# Fitting an antibody to a Tsi6 domain-containing protein

How does an antibody grip a surface where greasy side chains lie among charges of both signs? It has to cover the hydrophobic groups while finding partners for any charges it takes out of water. This site on a Tsi6 domain-containing protein from Pseudomonadota poses that problem.

Target sequence: MNTTNLLSKIDQALTGIELNSSGASANIESIHRQLTWCRAQLTGQPSEHKQGPLTMGLIATREFDMWGDNPELASLINEIQRAFG

Starting antibody Fv: VH: EVQLLESGGGLVQPGGSLRLSCAASGFTFSDYIMSWVRQAPGKGLEWVSSIGESESKIYYADSVKGRFTISRDNSKNTLYLQMNSLRAEDTAVYYCARDNDDPDTLSYEMDVWGQGTTVTVSS VL: QAVLTQPASLSASPGASASLTCTLRSGIDVDVKSIYWYQQKPGSPPQYLLRYYSDYLKQQGSGVPSRFSGSKDASANAGILLISGLQSEDEADYYCMILHSKSLVFGGGTKLTVL

A model of the two together, with the target as the first chain:
């Protein structure tokens, strides 16, 4: 997957989680932080230090496939994580 | 000691109703997702329903939608399952389980289970 | 078709290894799922063993011996529970579970006999 396509997918995922923010959720906040970090890697923008391996794919399956009716968003986040790792 | 204790099982005719309870102790009940999982005699585990820390996140297996209602009373540390329009295939041991939801520790498992209460639906 | 398929039974000798498979239905990609494993002994509720997503994102249940481990076989679209150094107390039913489509989905379970 080239950088332009991956960046587009990250932006799609960020939009998706922002539209599904039904209040502060620790799971949503974690996914958002990780997607922001991923985006910064592709654009060369400053970012926080990586705190460990990406976990957003695991969390997204719990948050969007199980709890929310949005398995496509969960799949997208998992695809992004797999591309970084 | 973290404990879950189910009650309210029994023998009921098809079309009848039962209400199961699960009394929780030894932990902050309101911080956890709670789930019901059932097991028919000689069969495997089947998830039934889950309820979030608040009652705004509630999910059901397709096999029970419209017939079962999960609820909780955090002031009484108690989980409930109202079962209506019972069918023979609902015959099972019903377990309540504490379900984790912590992205910092990645704890998403059902780590504490009750001993179960038996529901028998028979003519 | 069943979302998760497990063999109904498996036998292995004490001290040997047992490899229990959990095969996901075509169209569900094992690479994007966490595979949860539970042990159930007769007359008891299930107990959590471990979760495997990847070698970097795995979790052992509290008090679960390290001889229990998880992995995936992507070519078979399957999660795997490996039990090494089999002991008689490992004789039990083993269930895999995934989060899928607004549900927690269990496999049918594998009865492991140690003989």
């Amino acid at each position: 997957m080239n950088t332009t396509n991956l960046l587009s997918k990250i932006d799609q995922a960020l939009t998706g989680i922002e539209l599904n923010s039904s209040g502060a959720s620790a799971n949503i906040e974690s996914i958002h932080r990780q997607l922001t970090w991923c985006r910064a890697q592709l654009t060369g923008q400053p970012s926080e230090h990586k705190q460990g391996p990406l976990t957003m794919g695991l969390i997204a399956t719990r948050e969007f496939d199980m709890w929310g009716d949005n398995p496509e968003l969960a799949s997208l986040i998992n695809e992004i994580q797999r591309a970084f790792g | 000691e973290v404990q879950l204790l189910e009650s309210g099982g029994g023998l009921v005719q098809p079309g009848g109703s039962l209400r199961l309870s699960c009394a929780a102790s030894g932990f902050t009940f309101s911080d956890y997702i709670m789930s019901w999982v059932r097991q028919a005699p000689g069969k495997g585990l089947e998830w039934v329903s889950s309820i979030g820390e608040s009652e705004s996140k509630i999910y059901y297996a397709d096999s029970v939608k419209g017939r079962f209602t999960i609820s909780r009373d955090n002031s009484k540390n108690t989980l409930y399952l109202q079962m209506n329009s019972l069918r023979a295939e609902d015959t099972a041991v019903y377990y309540c389980a504490r379900d984790n939801d912590d992205p910092d520790t990645l704890s998403y498992e059902m780590d504490v289970w009750g001993q179960g209460t038996t529901v028998t639906v028979s003519s | 078709q069943a979302v998760l398929t497990q063999p109904a039974s498996l036998s292995a000798s004490p001290g040997a290894s047992a490899s229990l498979t959990c095969t996901l239905r075509s169209g569900i990609d094992v690479d994007v799922k966490s595979i949860y494993w539970y042990q159930q002994k007769p007359g008891s509720p299930p107990q959590y063993l471990l979760r495997y997503y990847s070698d970097y994102l795995k979790q052992q249940g509290s008090g679960v011996p390290s001889r229990f481990s998880g992995s995936k076989d992507a070519s078979a679209n399957a999660g795997i529970l490996l039990i090494s150094g089999l002991q008689s107390e490992d004789e039990a039913d083993y269930y895999c579970m995934i989060l899928h489509s607004k549900s927690l989905v269990f496999g049918g379970g594998t009865k492991l006999t140690v003989l």

All structures and binding effects here come from computational prediction, with no laboratory measurement. Numbering is sequential along each chain rather than by an antibody scheme. Antibody residues are marked heavy-chain or light-chain, and unmarked residues belong to the target. Each round compares a variant with the incumbent, the best design so far.

## Heavy-chain S56G and D99N, light-chain K33D and I35V

How does a variant with heavy-chain S56G and D99N plus light-chain K33D and I35V compare with the start? It is predicted to bind far better, and becomes the incumbent.

In CDR-L1, light-chain Lys33 pairs with Asp65, whereas the new aspartate forms a salt bridge with Arg62 and rests against Leu58. Heavy-chain D99N gives up its own bridge to Arg62, and the other swapped positions make no steady contact. The antibody shifts, gaining a hydrogen bond from the heavy-chain Leu106 backbone to Arg62 and losing the bridge from heavy-chain Lys57 to Glu63. Relocating the arginine's acidic partner plausibly helps, though no swap is isolated.

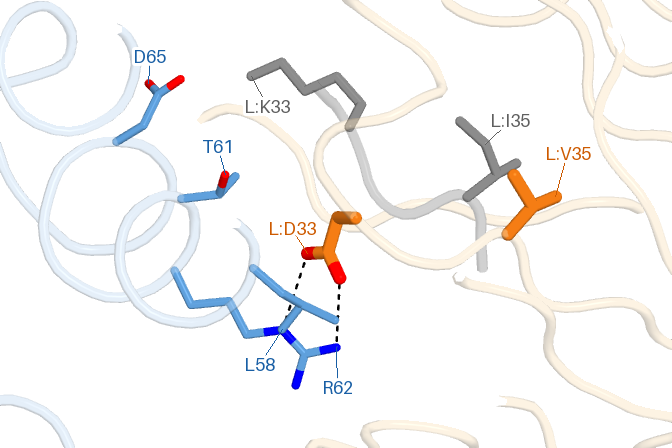
Light-chain K33D and I35V with target Leu58, Thr61, Arg62 and Asp65, showing old side chains in gray, new ones in orange and target residues in blue. Each close-up shows one of several predicted models, with close polar atoms joined by dashes; the discussion ignores those that don't recur across predictions.

## Heavy-chain L106P, light-chain V32I, D33L and Y53K

Are heavy-chain L106P and light-chain V32I, D33L and Y53K good or bad news for binding? Very bad news, by prediction, so the incumbent stays.

The variant cannot be placed reliably, so we reason from the old contacts. Leucine cannot keep light-chain Asp33's salt bridge, and lysine puts a charge where light-chain Tyr53 covers Leu58. Proline may also distort CDR-H3 where its backbone meets Arg62.

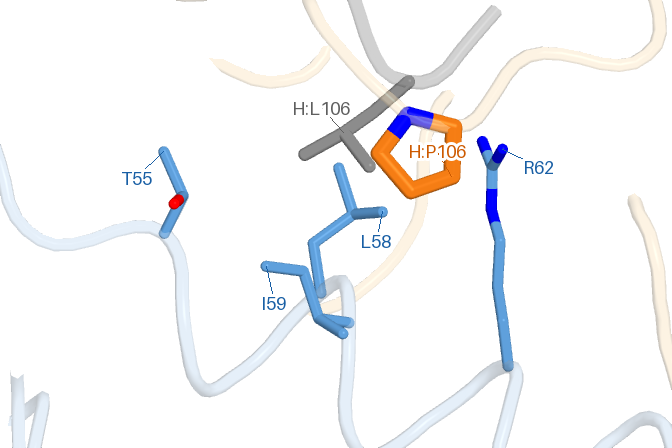
Heavy-chain L106P laid onto the incumbent's pose, with target Thr55, Leu58, Ile59 and Arg62.

## Light-chain D33K and S54Q

With light-chain D33K and S54Q, does the antibody hold on any differently? Yes, its modelled hold is far weaker, and both swaps are dropped.

The restored lysine only grazes Asp65, and the aspartate's bridge to Arg62 is gone. As the pose shifts, Arg62 gains heavy-chain Asp101 as a partner but loses hydrogen bonds with light-chain Tyr36 and heavy-chain Leu106. Light-chain position 54 has no steady contact either way, making the charge reversal the likelier cause.

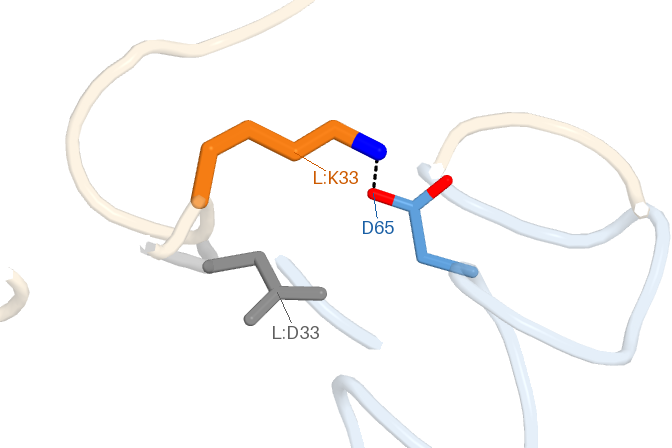
Light-chain D33K near target Asp65, with the old binder laid onto the new pose.

## Heavy-chain L106I and S107G, light-chain D33L and S103F

Would ordering heavy-chain L106I and S107G with light-chain D33L and S103F give us a better or worse binder? A far worse one is predicted, so nothing changes.

No trustworthy structure emerges. In the incumbent, the swapped serines only brush the target, while heavy-chain Leu106 lies against Thr55, Leu58 and Ile59. Removing light-chain Asp33's charge beside Arg62 is again a suspect, though reshaping CDR-H3 may contribute.

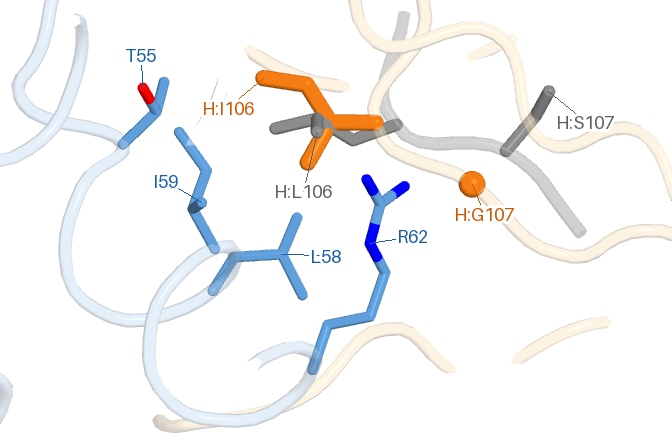
Heavy-chain L106I and S107G with target Thr55, Leu58, Ile59 and Arg62.

## Heavy-chain Y108R, light-chain Y53I

Should heavy-chain Y108R with light-chain Y53I enhance or reduce affinity? The pair is expected to reduce it sharply, and is discarded.

Heavy-chain Tyr108 leans on Trp67, while light-chain Tyr53 in CDR-L2 covers Leu58 and hydrogen-bonds to Gln81. The variant's placement is uncertain, but losing these rings and bringing positive charge near Arg62 could both be costly.

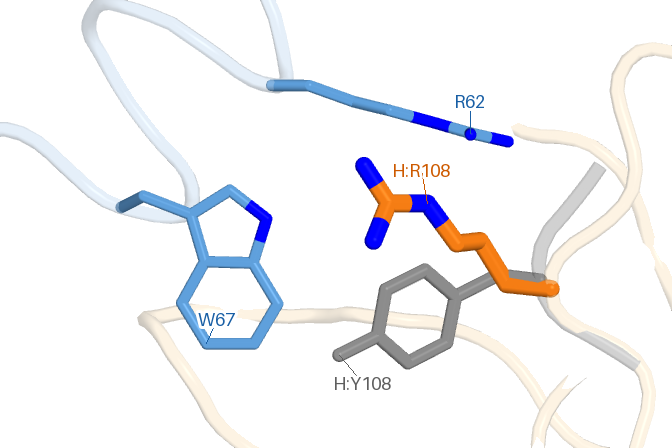
Heavy-chain Y108R laid onto the incumbent's pose, with target Arg62 and Trp67.

## Heavy-chain N99K and S107T

How do heavy-chain N99K and S107T measure up against the incumbent? They fall far short in predicted affinity and are left behind.

Heavy-chain Asn99 has no steady contact and heavy-chain Ser107 just reaches Arg62. With no dependable pose for the variant, contacts explain little. Because heavy-chain position 99 originally paired with Arg62, a lysine there might repel it.

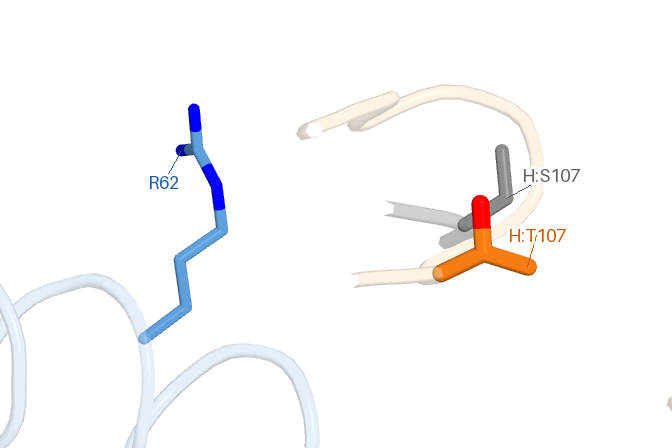
Heavy-chain S107T beside target Arg62.

## Heavy-chain Y59F, light-chain Y53F

What news do heavy-chain Y59F and light-chain Y53F bring? Bad news: computed binding is far worse, and the tyrosines stay.

Each swap removes only a hydroxyl. Heavy-chain Tyr59 sits against Trp67, while light-chain Tyr53 hydrogen-bonds to Gln81, making its hydroxyl the more obvious loss. That remains an inference, since the swaps come together and the variant's geometry is unresolved.

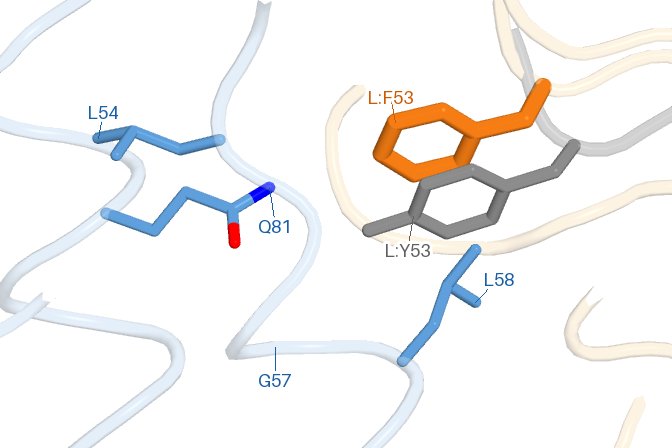
Light-chain Y53F with target Leu54, Gly57, Leu58 and Gln81.

## Heavy-chain E55D and L106G

Do heavy-chain E55D and L106G change the antibody's grip? Yes, it is predicted to hold on better, and this variant becomes the incumbent.

Glycine gives up leucine's packing against Thr55, Leu58 and Ile59 but keeps the backbone hydrogen bond to Arg62. Meanwhile, heavy-chain Pro103 settles onto Ile59 and Arg62. A smaller, more flexible residue may let CDR-H3 seat differently. Heavy-chain position 55 has no steady contact before or after, though it could act indirectly.

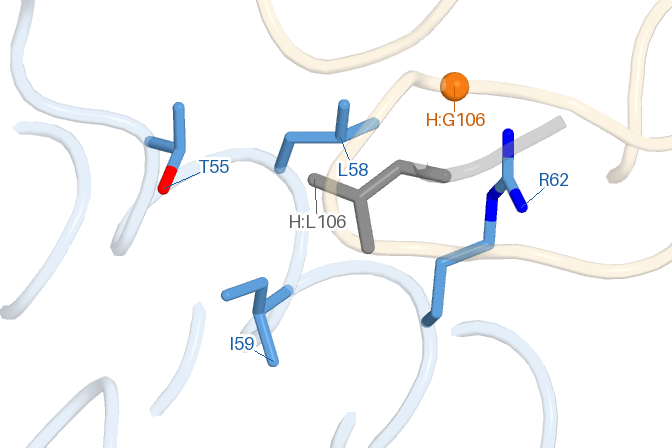
Heavy-chain L106G with target Thr55, Leu58, Ile59 and Arg62.

## Heavy-chain P103L, T105S, G106P and Y108D

What kind of binder would heavy-chain P103L, T105S, G106P and Y108D give us? A far worse one by prediction, so we keep the incumbent.

The new proline meets Ile59 and Arg62, but the leucine and serine find no lasting contact. Heavy-chain Asp108 trades tyrosine's Trp67 packing for a salt bridge to Arg62, while light-chain Asp33 and Tyr36 lose that arginine. An added acid may simply compete with existing partners.

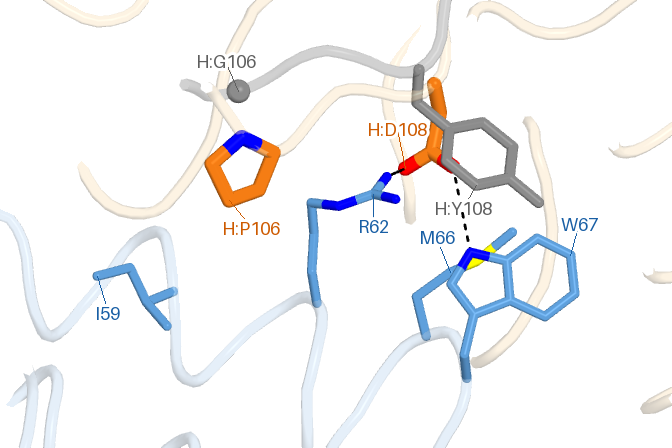
Heavy-chain G106P and Y108D with target Ile59, Arg62, Met66 and Trp67, the old binder laid onto the new pose.

## Light-chain V32G and S34E

Which way should light-chain V32G and S34E move affinity? A steep drop is expected, and neither is kept.

Light-chain Val32 nestles against Thr61 and Asn78, and its backbone hydrogen-bonds to Thr61. Glycine removes the side chain and may loosen the loop. Glutamate could crowd Leu58 and Arg62, which the serine only skims. Without a reliable pose, both explanations are tentative.

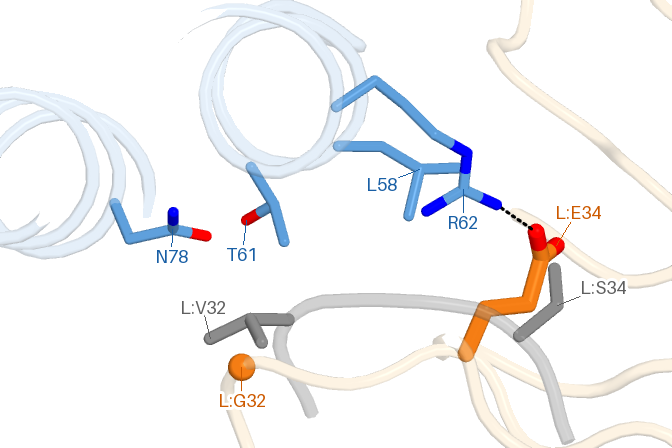
Light-chain V32G and S34E with target Leu58, Thr61, Arg62 and Asn78.

## Heavy-chain P103E and T105V, light-chain L99V and H100F

Where does a variant with heavy-chain P103E and T105V plus light-chain L99V and H100F stand? Its predicted affinity falls far below that of the incumbent, which remains.

No convincing complex is found. Glutamate puts charge where proline meets hydrophobic Ile59, and valine shortens light-chain Leu99, which reaches from CDR-L3 to Arg62 and Met66. Either could hurt. The other swapped positions have only glancing contacts in the incumbent.

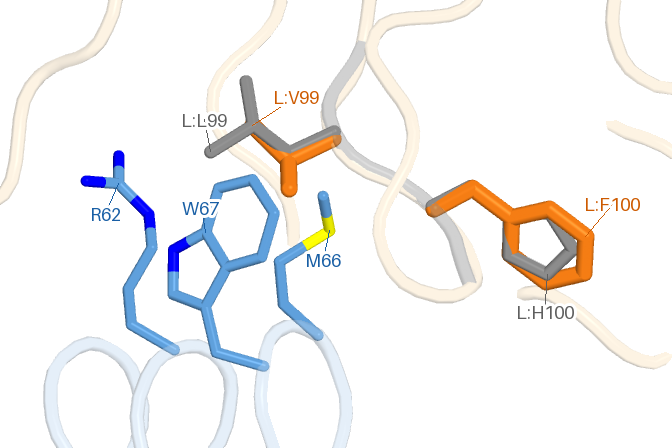
Light-chain L99V and H100F laid onto the incumbent's pose, with target Arg62, Met66 and Trp67.

## Heavy-chain Y108F, light-chain S101A

Is heavy-chain Y108F with light-chain S101A good or bad news? It is very bad news for modelled binding, and both are rejected.

Phenylalanine keeps Trp67 and adds Arg62, while alanine loses serine's faint touch on Met66. Elsewhere, heavy-chain Pro103 leaves Ile59 and Arg62, and light-chain Val32 loses its packing against Thr61. The missing hydroxyls may help position the loops, but local contacts alone do not explain so large a loss.

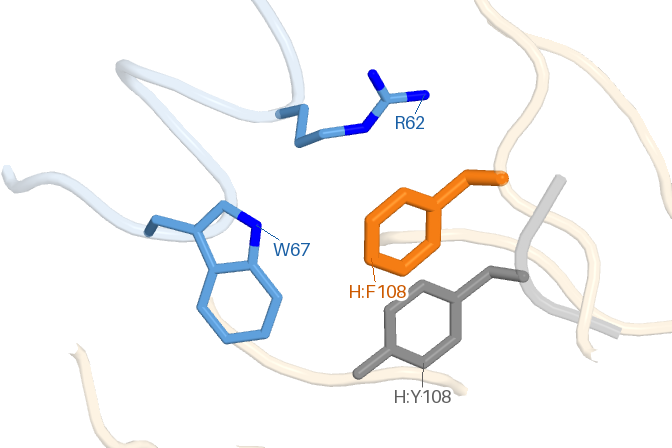
Heavy-chain Y108F with target Arg62 and Trp67.

## Heavy-chain Y59L, light-chain L104V

Does the hold change with heavy-chain Y59L and light-chain L104V? Yes, it is predicted to weaken, and the incumbent stands.

The new CDR-H2 leucine reaches Met66 as well as Trp67, while light-chain position 104 still only brushes Met66. The antibody shifts, bringing heavy-chain Ile33, Ser50 and Lys57 onto Trp67. However, heavy-chain Pro103 loses its packing and heavy-chain Ser107 its backbone hydrogen bond to Arg62. Extra coverage of Trp67 apparently does not repay those losses.

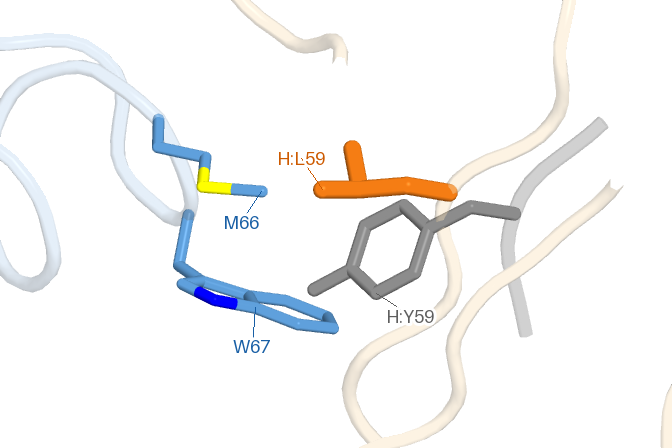
Heavy-chain Y59L with target Met66 and Trp67.

## Heavy-chain P103I, light-chain L104E

Would heavy-chain P103I with light-chain L104E give us a better or worse binder? A better one is predicted, and both swaps join the incumbent.

Isoleucine keeps proline's contacts with Ile59 and Arg62 and also reaches Asn27. The glutamate makes no steady contact, giving up leucine's marginal one with Met66. The branched hydrophobic side chain in CDR-H3 is the more visible explanation, although neither swap is tested alone.

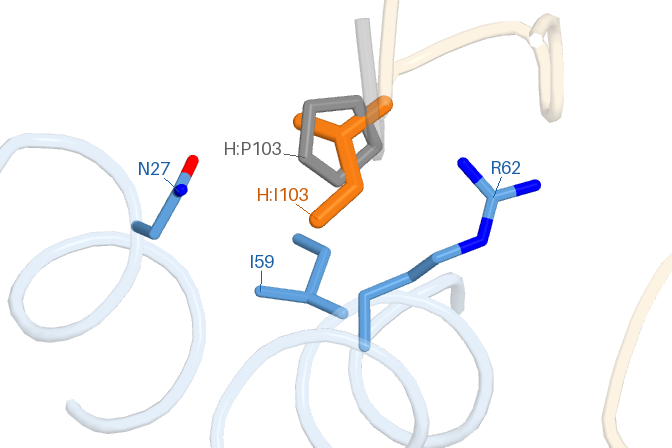
Heavy-chain P103I with target Asn27, Ile59 and Arg62.

## Heavy-chain I103Q and G106A

Should heavy-chain I103Q and G106A raise or lower affinity? They are expected to lower it, so neither goes forward.

Alanine preserves the backbone bond to Arg62 and adds contact with Leu58. Glutamine, however, leaves Ile59 and Arg62 and scarcely reaches Asn27. A polar side chain probably suits this patch less well than isoleucine.

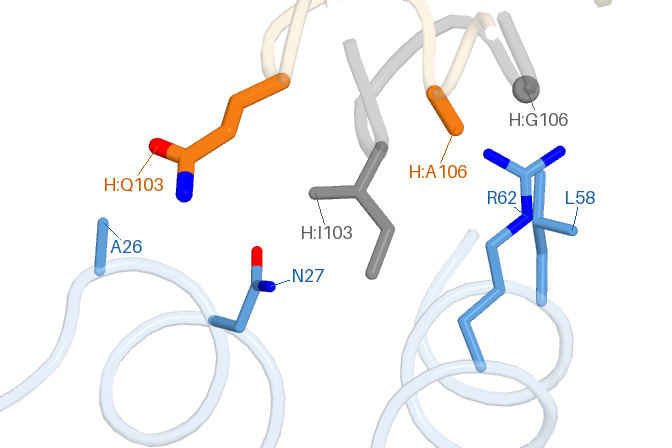
Heavy-chain I103Q and G106A with target Ala26, Asn27, Leu58 and Arg62, the old binder laid onto the new pose.

## Heavy-chain I103L, G106L, S107T and Y108D

How do heavy-chain I103L, G106L, S107T and Y108D compare with the incumbent? They fall far short in computed affinity and are set aside.

Heavy-chain Leu106 regains Leu58 and Ile59, but heavy-chain Leu103 only grazes Asn27, suggesting that hydrophobicity alone is not enough there. Threonine loses serine's backbone bond to Arg62, aspartate hardly meets Trp67, and light-chain Lys102 also leaves that tryptophan. The damage is plausibly shared.

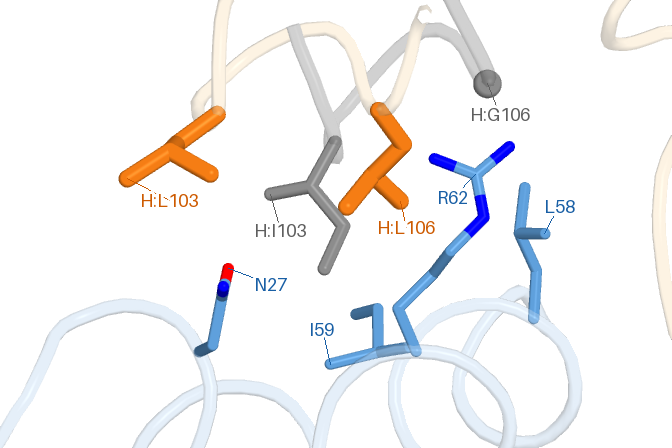
Heavy-chain G106L and I103L with target Asn27, Leu58, Ile59 and Arg62, the old binder laid onto the new pose.

## What does this target want from a binder?

The best design comes from round 14. It carries heavy-chain E55D, S56G, D99N, P103I and L106G with light-chain K33D, I35V and L104E. It is predicted to bind far better than the start, with a confidently modelled interface.

Final sequence: VH: EVQLLESGGGLVQPGGSLRLSCAASGFTFSDYIMSWVRQAPGKGLEWVSSIGESDGKIYYADSVKGRFTISRDNSKNTLYLQMNSLRAEDTAVYYCARNNDDIDTGSYEMDVWGQGTTVTVSS VL: QAVLTQPASLSASPGASASLTCTLRSGIDVDVDSVYWYQQKPGSPPQYLLRYYSDYLKQQGSGVPSRFSGSKDASANAGILLISGLQSEDEADYYCMILHSKSEVFGGGTKLTVL

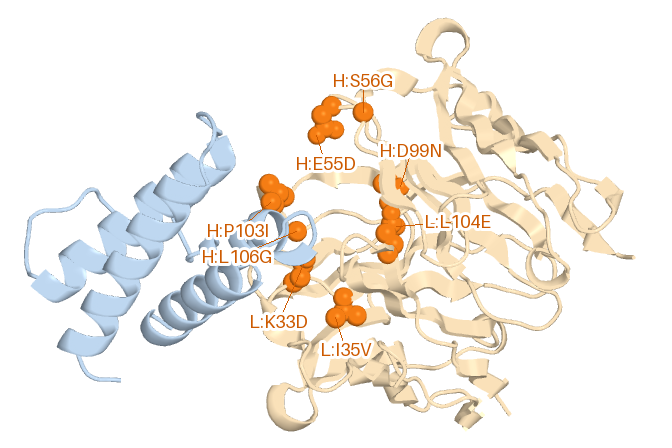
The final complex, with the target pale blue, the binder pale orange and side chains that differ from the start as orange spheres.

The predictions favor an interface organized around Arg62: an acid at light-chain position 33, a hydrogen bond from light-chain Tyr36, and backbone bonds from heavy-chain Gly106 and Ser107. Around these they favor aliphatic side chains, with heavy-chain Ile103 on Ile59, light-chain Val32 on Thr61 and light-chain Leu99 on Met66.

Tyrosines are preferred at heavy-chain positions 59 and 108, against Trp67, and at light-chain position 53, against Leu58 and Gln81. Further modelled salt bridges, never directly varied, join light-chain Asp29 and Asp31 to Arg82 and light-chain Lys102 to Asp69.

Because the swaps come in groups, the cautions are inferences. The predictions disfavor positive charge near Arg62, a competing acid at heavy-chain position 108, proline at heavy-chain position 106, and replacing the tested tyrosines, even with phenylalanine. They favor added packing when it leaves the partners of Arg62 in place.